# Mutating a minibinder against DNA protection during starvation protein

The target was DNA protection during starvation protein from Mycoplasmatota.

Target sequence: MMVKMLNQLQASLTIFYANAKNFHWNLQDIDFLLIHKYTDKLAQKTNDFIDEIAEKVRALDKIAISSFSEISQNSSFEQFPSKIWTTEEVLDKLASQIEKIIEICKEIQQSQASEIDYLVYPLIDEIVLYFHKELWKVYAQKPSS

Starting binder sequence: MKLSEEFRAFLESLRALIRGEGGPENIVYVPPSELSPEEFEAYAEFLFSDEDPLEYVERMLNQ

This is the structural model for those sequences.
């Protein structure tokens, strides 16, 4: 069902936003400045997508989830604990989370859609294209092995 | 701008990744602290730009 998948995506992005802020606030590394700014950029764009997904759920005449318990129950991954993060740890966690977000988007794209659901697919295309490009940027910042 | 051999190798490996001609393990990593000021600016622009990454990398390699 489209709304269930949209709630999963929105919840997962909400957790990703929180994780990106955790990284942003708690990064400690010699060359931290680029990653500090980069995680803020990711968080900001993620927040925009969260809002747009919720608006699509409302356009389908359903209630958008918002409580912390609903977000936790619907997300495909968990928040990480608050701690000091190295650049390597952040990049590893960003890559795995972005890969999962792309998987969710692809599952939505592969679902059987009604005519009404076509209003959703342009947004899903935008999200997957954004995160695919960001995944290349994350890979570019990581040392090999 | 004049690219170091290292930064050019990085851009070429990144282009290959974007084209699906290599994986992330083939990226030729360059620490940002080792970049010239112009190279650092290009690197930061890549990270923060909404421009198509392939078009950006091609433009940098062809100047």
């Amino acid at each position: 069902m489209m709304v269930k998948m949209l709630n999963q995506l929105q919840a997962s992005l909400t957790i990703f936003y929180a994780n990106a802020k955790n990284f942003h606030w708690n990064l400690q590394d010699i060359d931290f400045l680029l990653i500090h700014k980069y995680t803020d950029k990711l968080a900001q764009k993620t927040n925009d997508f969260i809002d747009e997904i919720a608006e699509k759920v409302r356009a389908l005449d359903k209630i958008a989830i918002s409580s912390f318990s609903e977000i936790s129950q619907n997300s495909s991954f968990e928040q990480f604990p608050s701690k000091i993060w190295t650049t390597e740890e952040v990049l590893d966690k960003l890559a795995s989370q972005i890969e999962k977000i792309i998987e969710i988007c692809k599952e939505i794209q592969q679902s059987q859609a009604s005519e009404i659901d076509y209003l959703v697919y342009p947004l899903i295309d935008e999200i997957v294209l954004y995160f695919h490009k960001e995944l290349w940027k994350v890979y570019a910042q990581k040392p090999s092995s | 701008m004049k690219l170091s051999e290292e930064f050019r190798a990085f851009l070429e490996s990144l282009r290959a990744l974007i084209r699906g001609e290599g994986g992330p393990e083939n990226i030729v990593y360059v620490p940002p602290s080792e970049l010239s000021p112009e190279e650092f600016e290009a690197y930061a622009e890549f990270l923060f730009s909404d421009e198509d990454p392939l078009e950006y990398v091609e433009r940098m390699l062809n100047q």

All structures and outcomes here were computed, and none was measured by experiment.

## Helix 1 and neighboring contacts

Round 1 made F10K+I18M in helix 1 of the binder. This variant was predicted to bind far better and became the running best. Binder F10 had rested against target A140, whereas K10 hydrogen-bonded to that residue's backbone. M18 lay against target W136, as I18 had.

Elsewhere, binder Y29 gained a hydrogen bond to target D31 and left target Q141, binder P32 reached target D31, and binder Y43 hydrogen-bonded to the target A140 backbone. Lysine can donate a hydrogen bond to an exposed carbonyl, which a phenyl ring cannot, but this round did not separate the two mutations.

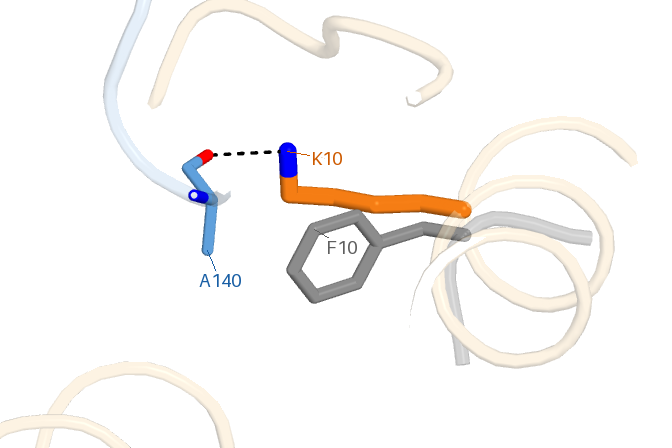
F10K beside target A140, with the old side chain in gray, the new one in orange and the target in blue. Throughout, dashed lines are the polar contacts of just the one model drawn; some don't hold up in repeat predictions, and the text doesn't count them.

Round 2 tried L17Q+Y29Q. Predicted affinity was greatly reduced, and the pair was dropped. Binder L17 had sat against target W136 and Y139, while binder Y29 had hydrogen-bonded to target D31 and lain along target K142, P143 and S144. The variant could not be placed reliably on the target. Glutamine may have been too polar to replace the leucine or the ring, though either mutation could have been responsible.

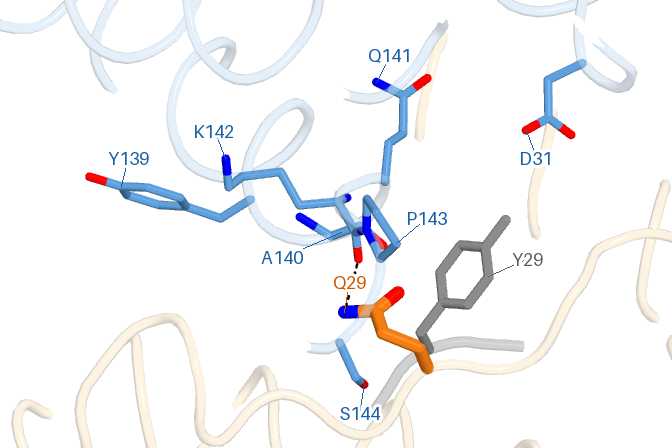
Y29Q with target D31 and the stretch from Y139 to S144.

In round 3, M18I+P53G modified the binder, and its modelled affinity fell steeply, so the running best stood. Binder M18 and P53 had both touched target W136, with P53 also meeting target K133 from helix 3. No trustworthy bound structure emerged. Glycine removes proline's ring and frees the backbone, which could have loosened this contact, but the round alone could not assign the loss.

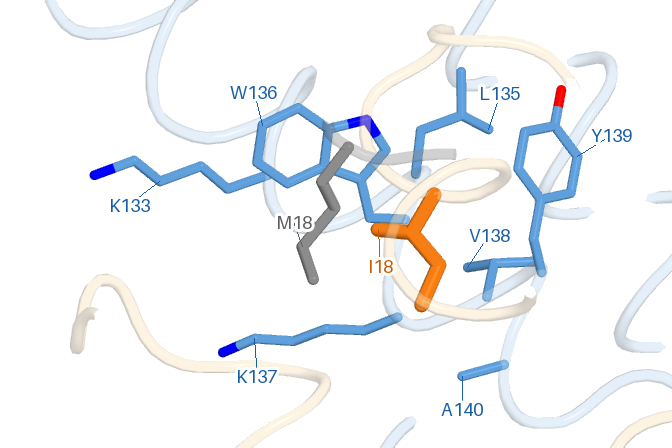
M18I near target K133, W136 and Y139, with the variant laid onto the earlier design's pose.

## Helix 2 and the loop before it

Round 4 tested F40Y. The predicted outcome was a gain of affinity, and the mutation joined the running best. Binder residue 40 leaned on target L34 both before and after, and binder F48 now reached that leucine too. Tyrosine kept the aromatic ring, and no hydrogen bond to the target appeared for its hydroxyl. Closer packing around target L34 was a plausible explanation.

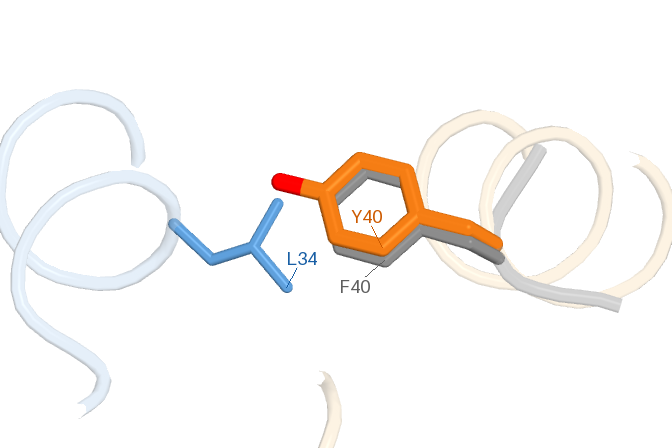
F40Y next to target L34.

Round 5 made I27V. As a result, computed affinity held about level, and the mutation was not kept. Binder I27 had only grazed target Y139 and A140. Valine did likewise and also brushed target S144, while binder Y29 regained contact with target Q141. With so little surface engaged, trimming a carbon apparently mattered little.

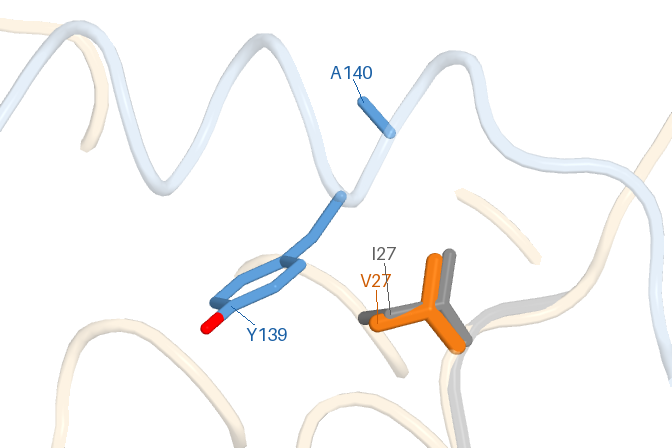
I27V beside target Y139 and A140.

Round 6 brought the E34D variant, which was predicted to bind about the same and was set aside. Neither acidic side chain made lasting contact with the target from this binder loop position. Binder F48 lost its contact with target L34 at no evident cost, which cautioned against crediting that contact alone for round 4.

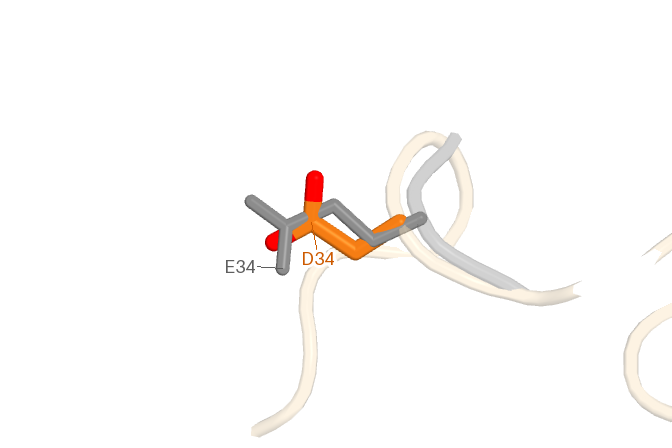
E34D on the binder, with no target residue close enough to be drawn.

Round 7 combined I27V+F46Y. Expected affinity was much lower, and the running best stayed. Binder V27 again only skimmed the target. Binder F46 had fitted against target K137 and A140, with a backbone hydrogen bond to K137. Y46 still touched the lysine but lost both the hydrogen bond and the alanine contact.

Because I27V alone had been neutral on the same design, the loss pointed to F46Y. The site probably had no room or partner for a hydroxyl, although the same substitution had helped at binder position 40.

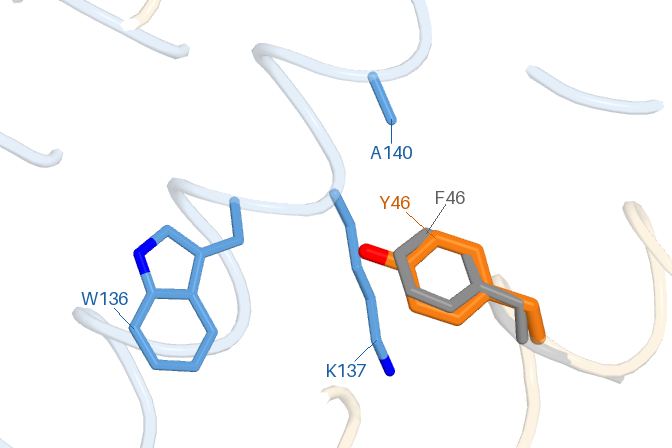
F46Y with target W136, K137 and A140.

## Around the target's last helix and tail

Round 8 altered the binder through M18F+I27L+L47E, and its predicted affinity dropped sharply. None of these was kept. Binder M18 had contacted target W136, and binder I27 had been marginal. Binder L47 had lain against target Q141 and made backbone hydrogen bonds to target K41 and K137.

The variant had no dependable bound arrangement. Glutamate might seem suited to nearby lysines, but those bonds involved backbone, and partly burying a charge is costly. Crowding by binder F18 was another possible cause.

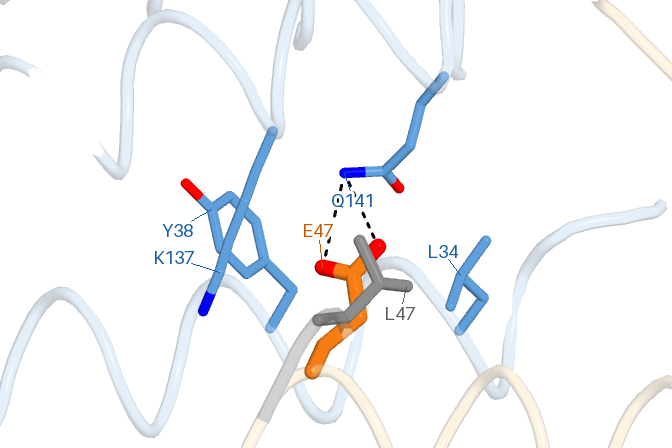
L47E among target L34, Y38, K137 and Q141.

Round 9 tested L17K+F46H. The predicted outcome was a large loss of affinity, and the pair was discarded. Binder L17 had covered target W136 and Y139, and binder F46 had covered target K137 and A140. The new contacts were too uncertain to read. Both mutations put polar groups where nonpolar ones had fitted, which likely suited this patch poorly.

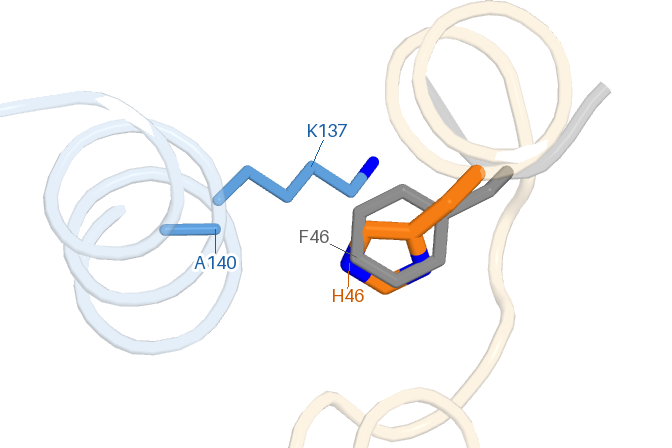
F46H beside target K137 and A140.

Round 10 made K10M+M18I+Y29L. As a result, modelled affinity decreased greatly, leaving the running best in place. The hydrogen bonds from binder K10 to target A140 and from binder Y29 to target D31 were gone, and the binder sat differently. Its M10 met target H132, its I18 met target L129 instead of W136, and its L29 met target H132, L135 and Y139. The lost polar groups may have helped fix the orientation, since nonpolar side chains are less selective about their partners.

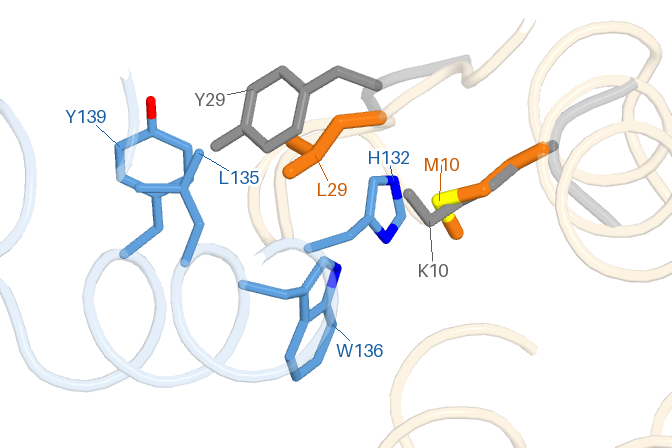
Y29L and K10M with target H132, L135, W136 and Y139, the earlier binder laid onto the variant's pose.

Round 11 produced the Y29D+F48M variant, which was predicted to bind worse and was not retained. Binder D29 kept only target P143, losing target K142 and the hydrogen bond to target D31. Binder M48 still touched target K37 and K41 but not L34 or Y38, and binder F46 slipped off target A140. Both replacements lacked a broad ring, and the aspartate may also have been repelled by target D31. Their shares of the loss were unresolved.

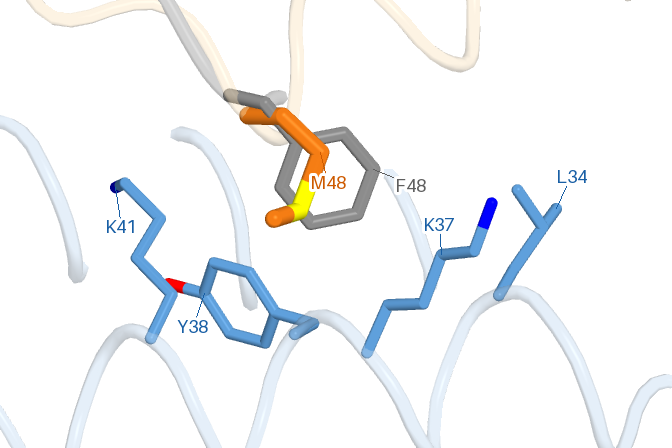
F48M with target L34, K37, Y38 and K41.

## The binder's long loop and its surroundings

Round 12 tried I27V+E34D+Y56I. Predicted affinity improved, and all three mutations entered the running best. Binder V27 lightly touched target Y139, A140 and S145, while binder positions 34 and 56 had no persistent target contact before or after. Binder P53 gained contact with target K137, and a salt bridge between binder D52 and target K133 disappeared.

These contacts did not readily explain the gain. I27V and E34D had each been neutral alone, so Y56I or the combination may have adjusted how helix 3 sat.

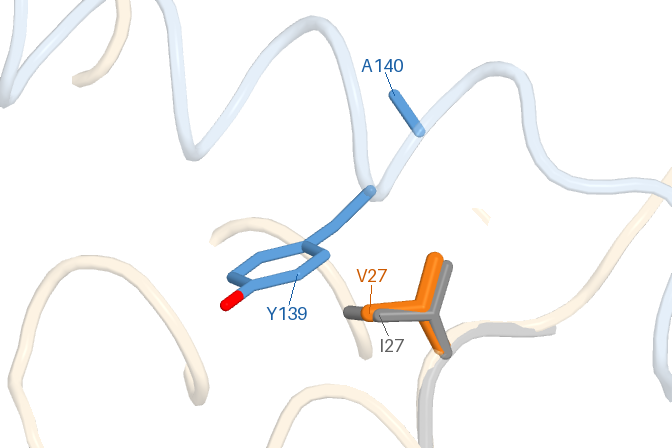
I27V near target Y139 and A140.

In round 13, V27Q+P32K+F46D changed the binder, and its computed affinity fell far below that of the running best, which was retained. Binder V27 had been peripheral, binder P32 had rested on target D31 and L34, and binder F46 had engaged target K137 and A140. No convincing placement was found. The mutations were not separable, but tyrosine, histidine and aspartate at binder position 46 had now all accompanied large losses, consistent with a need for a nonpolar ring.

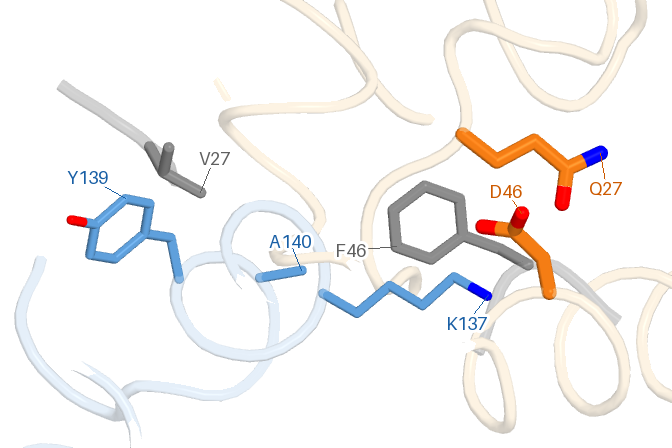
F46D and V27Q with target K137, Y139 and A140, the variant laid onto the earlier design's pose.

Round 14 tested Y29M alone. The predicted outcome was a large loss of affinity, so tyrosine stayed. Binder M29 still touched target P143 but gave up target K142 and the hydrogen bond to target D31. Tyrosine seemed to bridge two target loops, with its ring along the tail and its hydroxyl available to the aspartate. Methionine could not do both, and the earlier losses involving glutamine, leucine and aspartate fitted that reading.

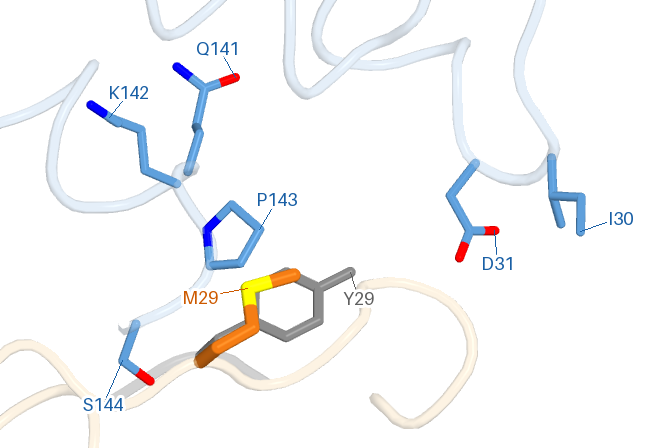
Y29M with target I30, D31 and Q141 through S144.

## Helix 1 against target W136 and A140

Round 15 made M18I alone. Predicted affinity held as a result, and M18 remained in the running best. Isoleucine also lay against target W136, although binder P53 lost contact with target K137. This suggested that F10K had driven the gain in round 1 and P53G the loss in round 3, with the caveat that the surrounding sequence had since changed.

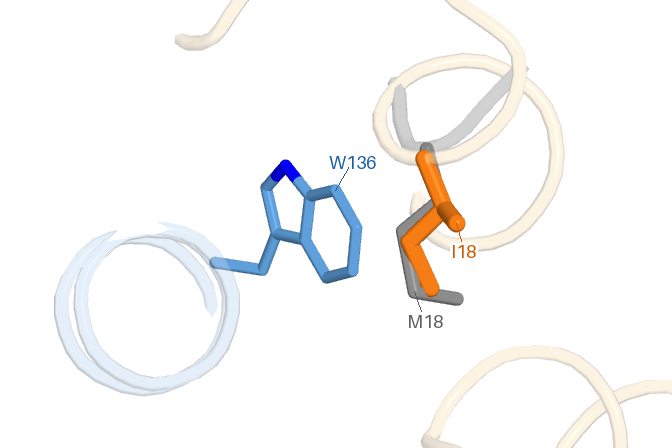
M18I beside target W136.

Round 16 gave the M18A variant, which was expected to bind worse and was dropped. Binder A18 still touched target W136. Binder L14 and F46 now met that tryptophan as well, and L14 added a backbone hydrogen bond to it. These new contacts apparently did not replace the bulk that methionine or isoleucine had offered the large ring.

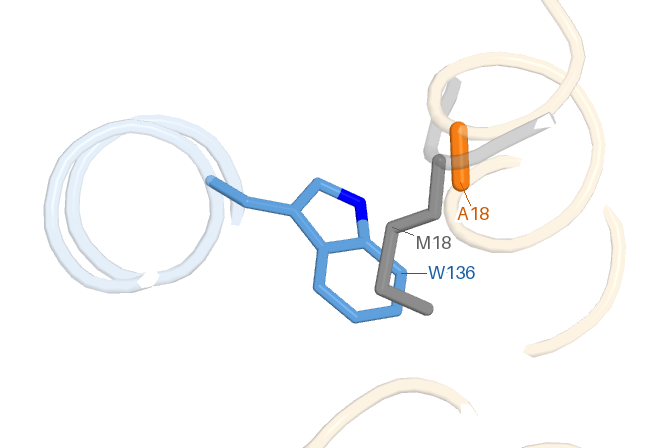
M18A beside target W136.

Round 17 combined E5P+K10H+A44V. Modelled affinity was reduced, and none was carried forward. Binder H10 rested on target A140 without lysine's hydrogen bond, binder V44 just grazed target L34, and binder position 5 still had no stable target contact. Binder Y29 lost its hydrogen bond to target D31, while binder P32 and Y40 came away from target L34. Histidine's shorter reach, crowding by valine or a disturbance of helix 1 by proline could each have contributed.

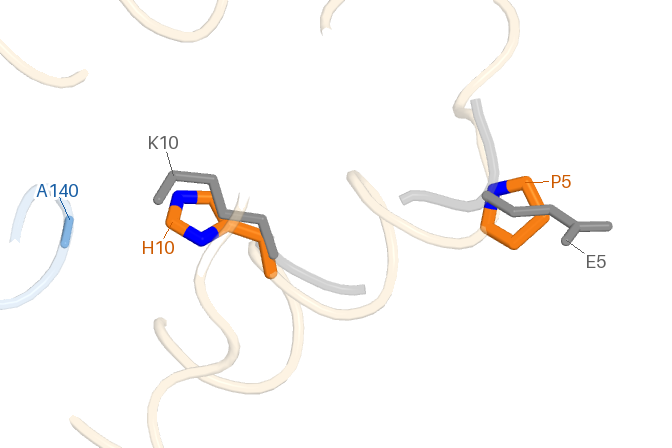
K10H and E5P, shown with target A140.

In round 18, L14R modified the binder, and its predicted affinity fell heavily, so leucine was kept. Binder L14 had sat against target A140, and the variant could not be positioned with any certainty. A long, charged arginine probably could not be accommodated where leucine had met the small, nonpolar alanine.

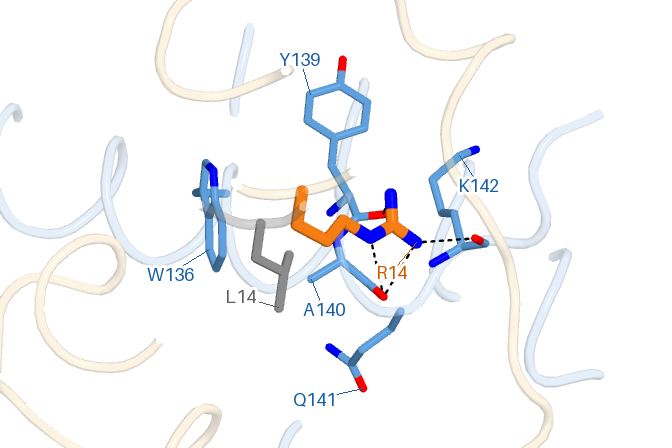
L14R with target W136 and Y139 through K142.

## The interface as a whole

The best design overall came from round 12. It carried F10K+I18M+I27V+E34D+F40Y+Y56I, had a confidently modelled interface, and was predicted to bind far better than the start.

Final binder sequence: MKLSEEFRAKLESLRALMRGEGGPENVVYVPPSDLSPEEYEAYAEFLFSDEDPLEIVERMLNQ

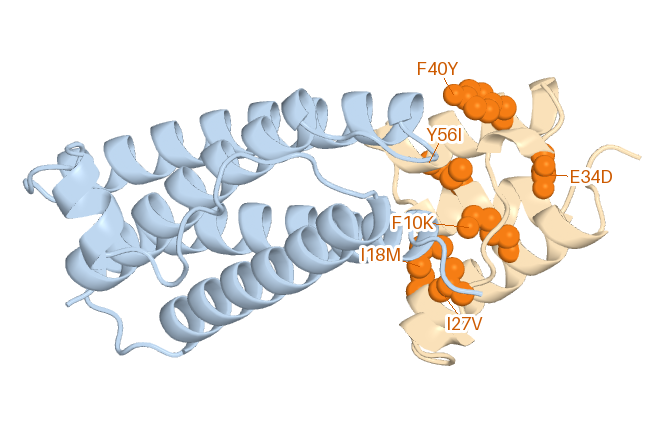
The final complex, with the target in pale blue, the binder in pale orange and side chains that differ from the start as orange spheres.

The predictions favored nonpolar cover over target W136, K137, Y139 and A140. The binder supplied it with L14, L17, F46, P24, P53 and either methionine or isoleucine at position 18. A second patch, around target L34 and Y38, was served by binder P32, Y40, Y43, L47 and F48, with tyrosine preferred to phenylalanine at position 40.

They also favored well-placed hydrogen bonds around these patches. Binder K10 and Y43 reached the target A140 backbone, and binder Y29 linked target D31 to the tail. Binder residues 46, 47 and 49 made backbone hydrogen bonds to target K137, with residue 47 also engaging target K41. Binder positions 27 and 34 tolerated conservative changes.

The clearest things to avoid in the binder, according to the predictions, were arginine at 14, a side chain as small as alanine at 18, loss of the tyrosine at 29 and even an added hydroxyl at 46. Polar or charged residues at 17 and 47, methionine at 48 and glycine at 53 also looked unfavorable, though they were only seen alongside other mutations.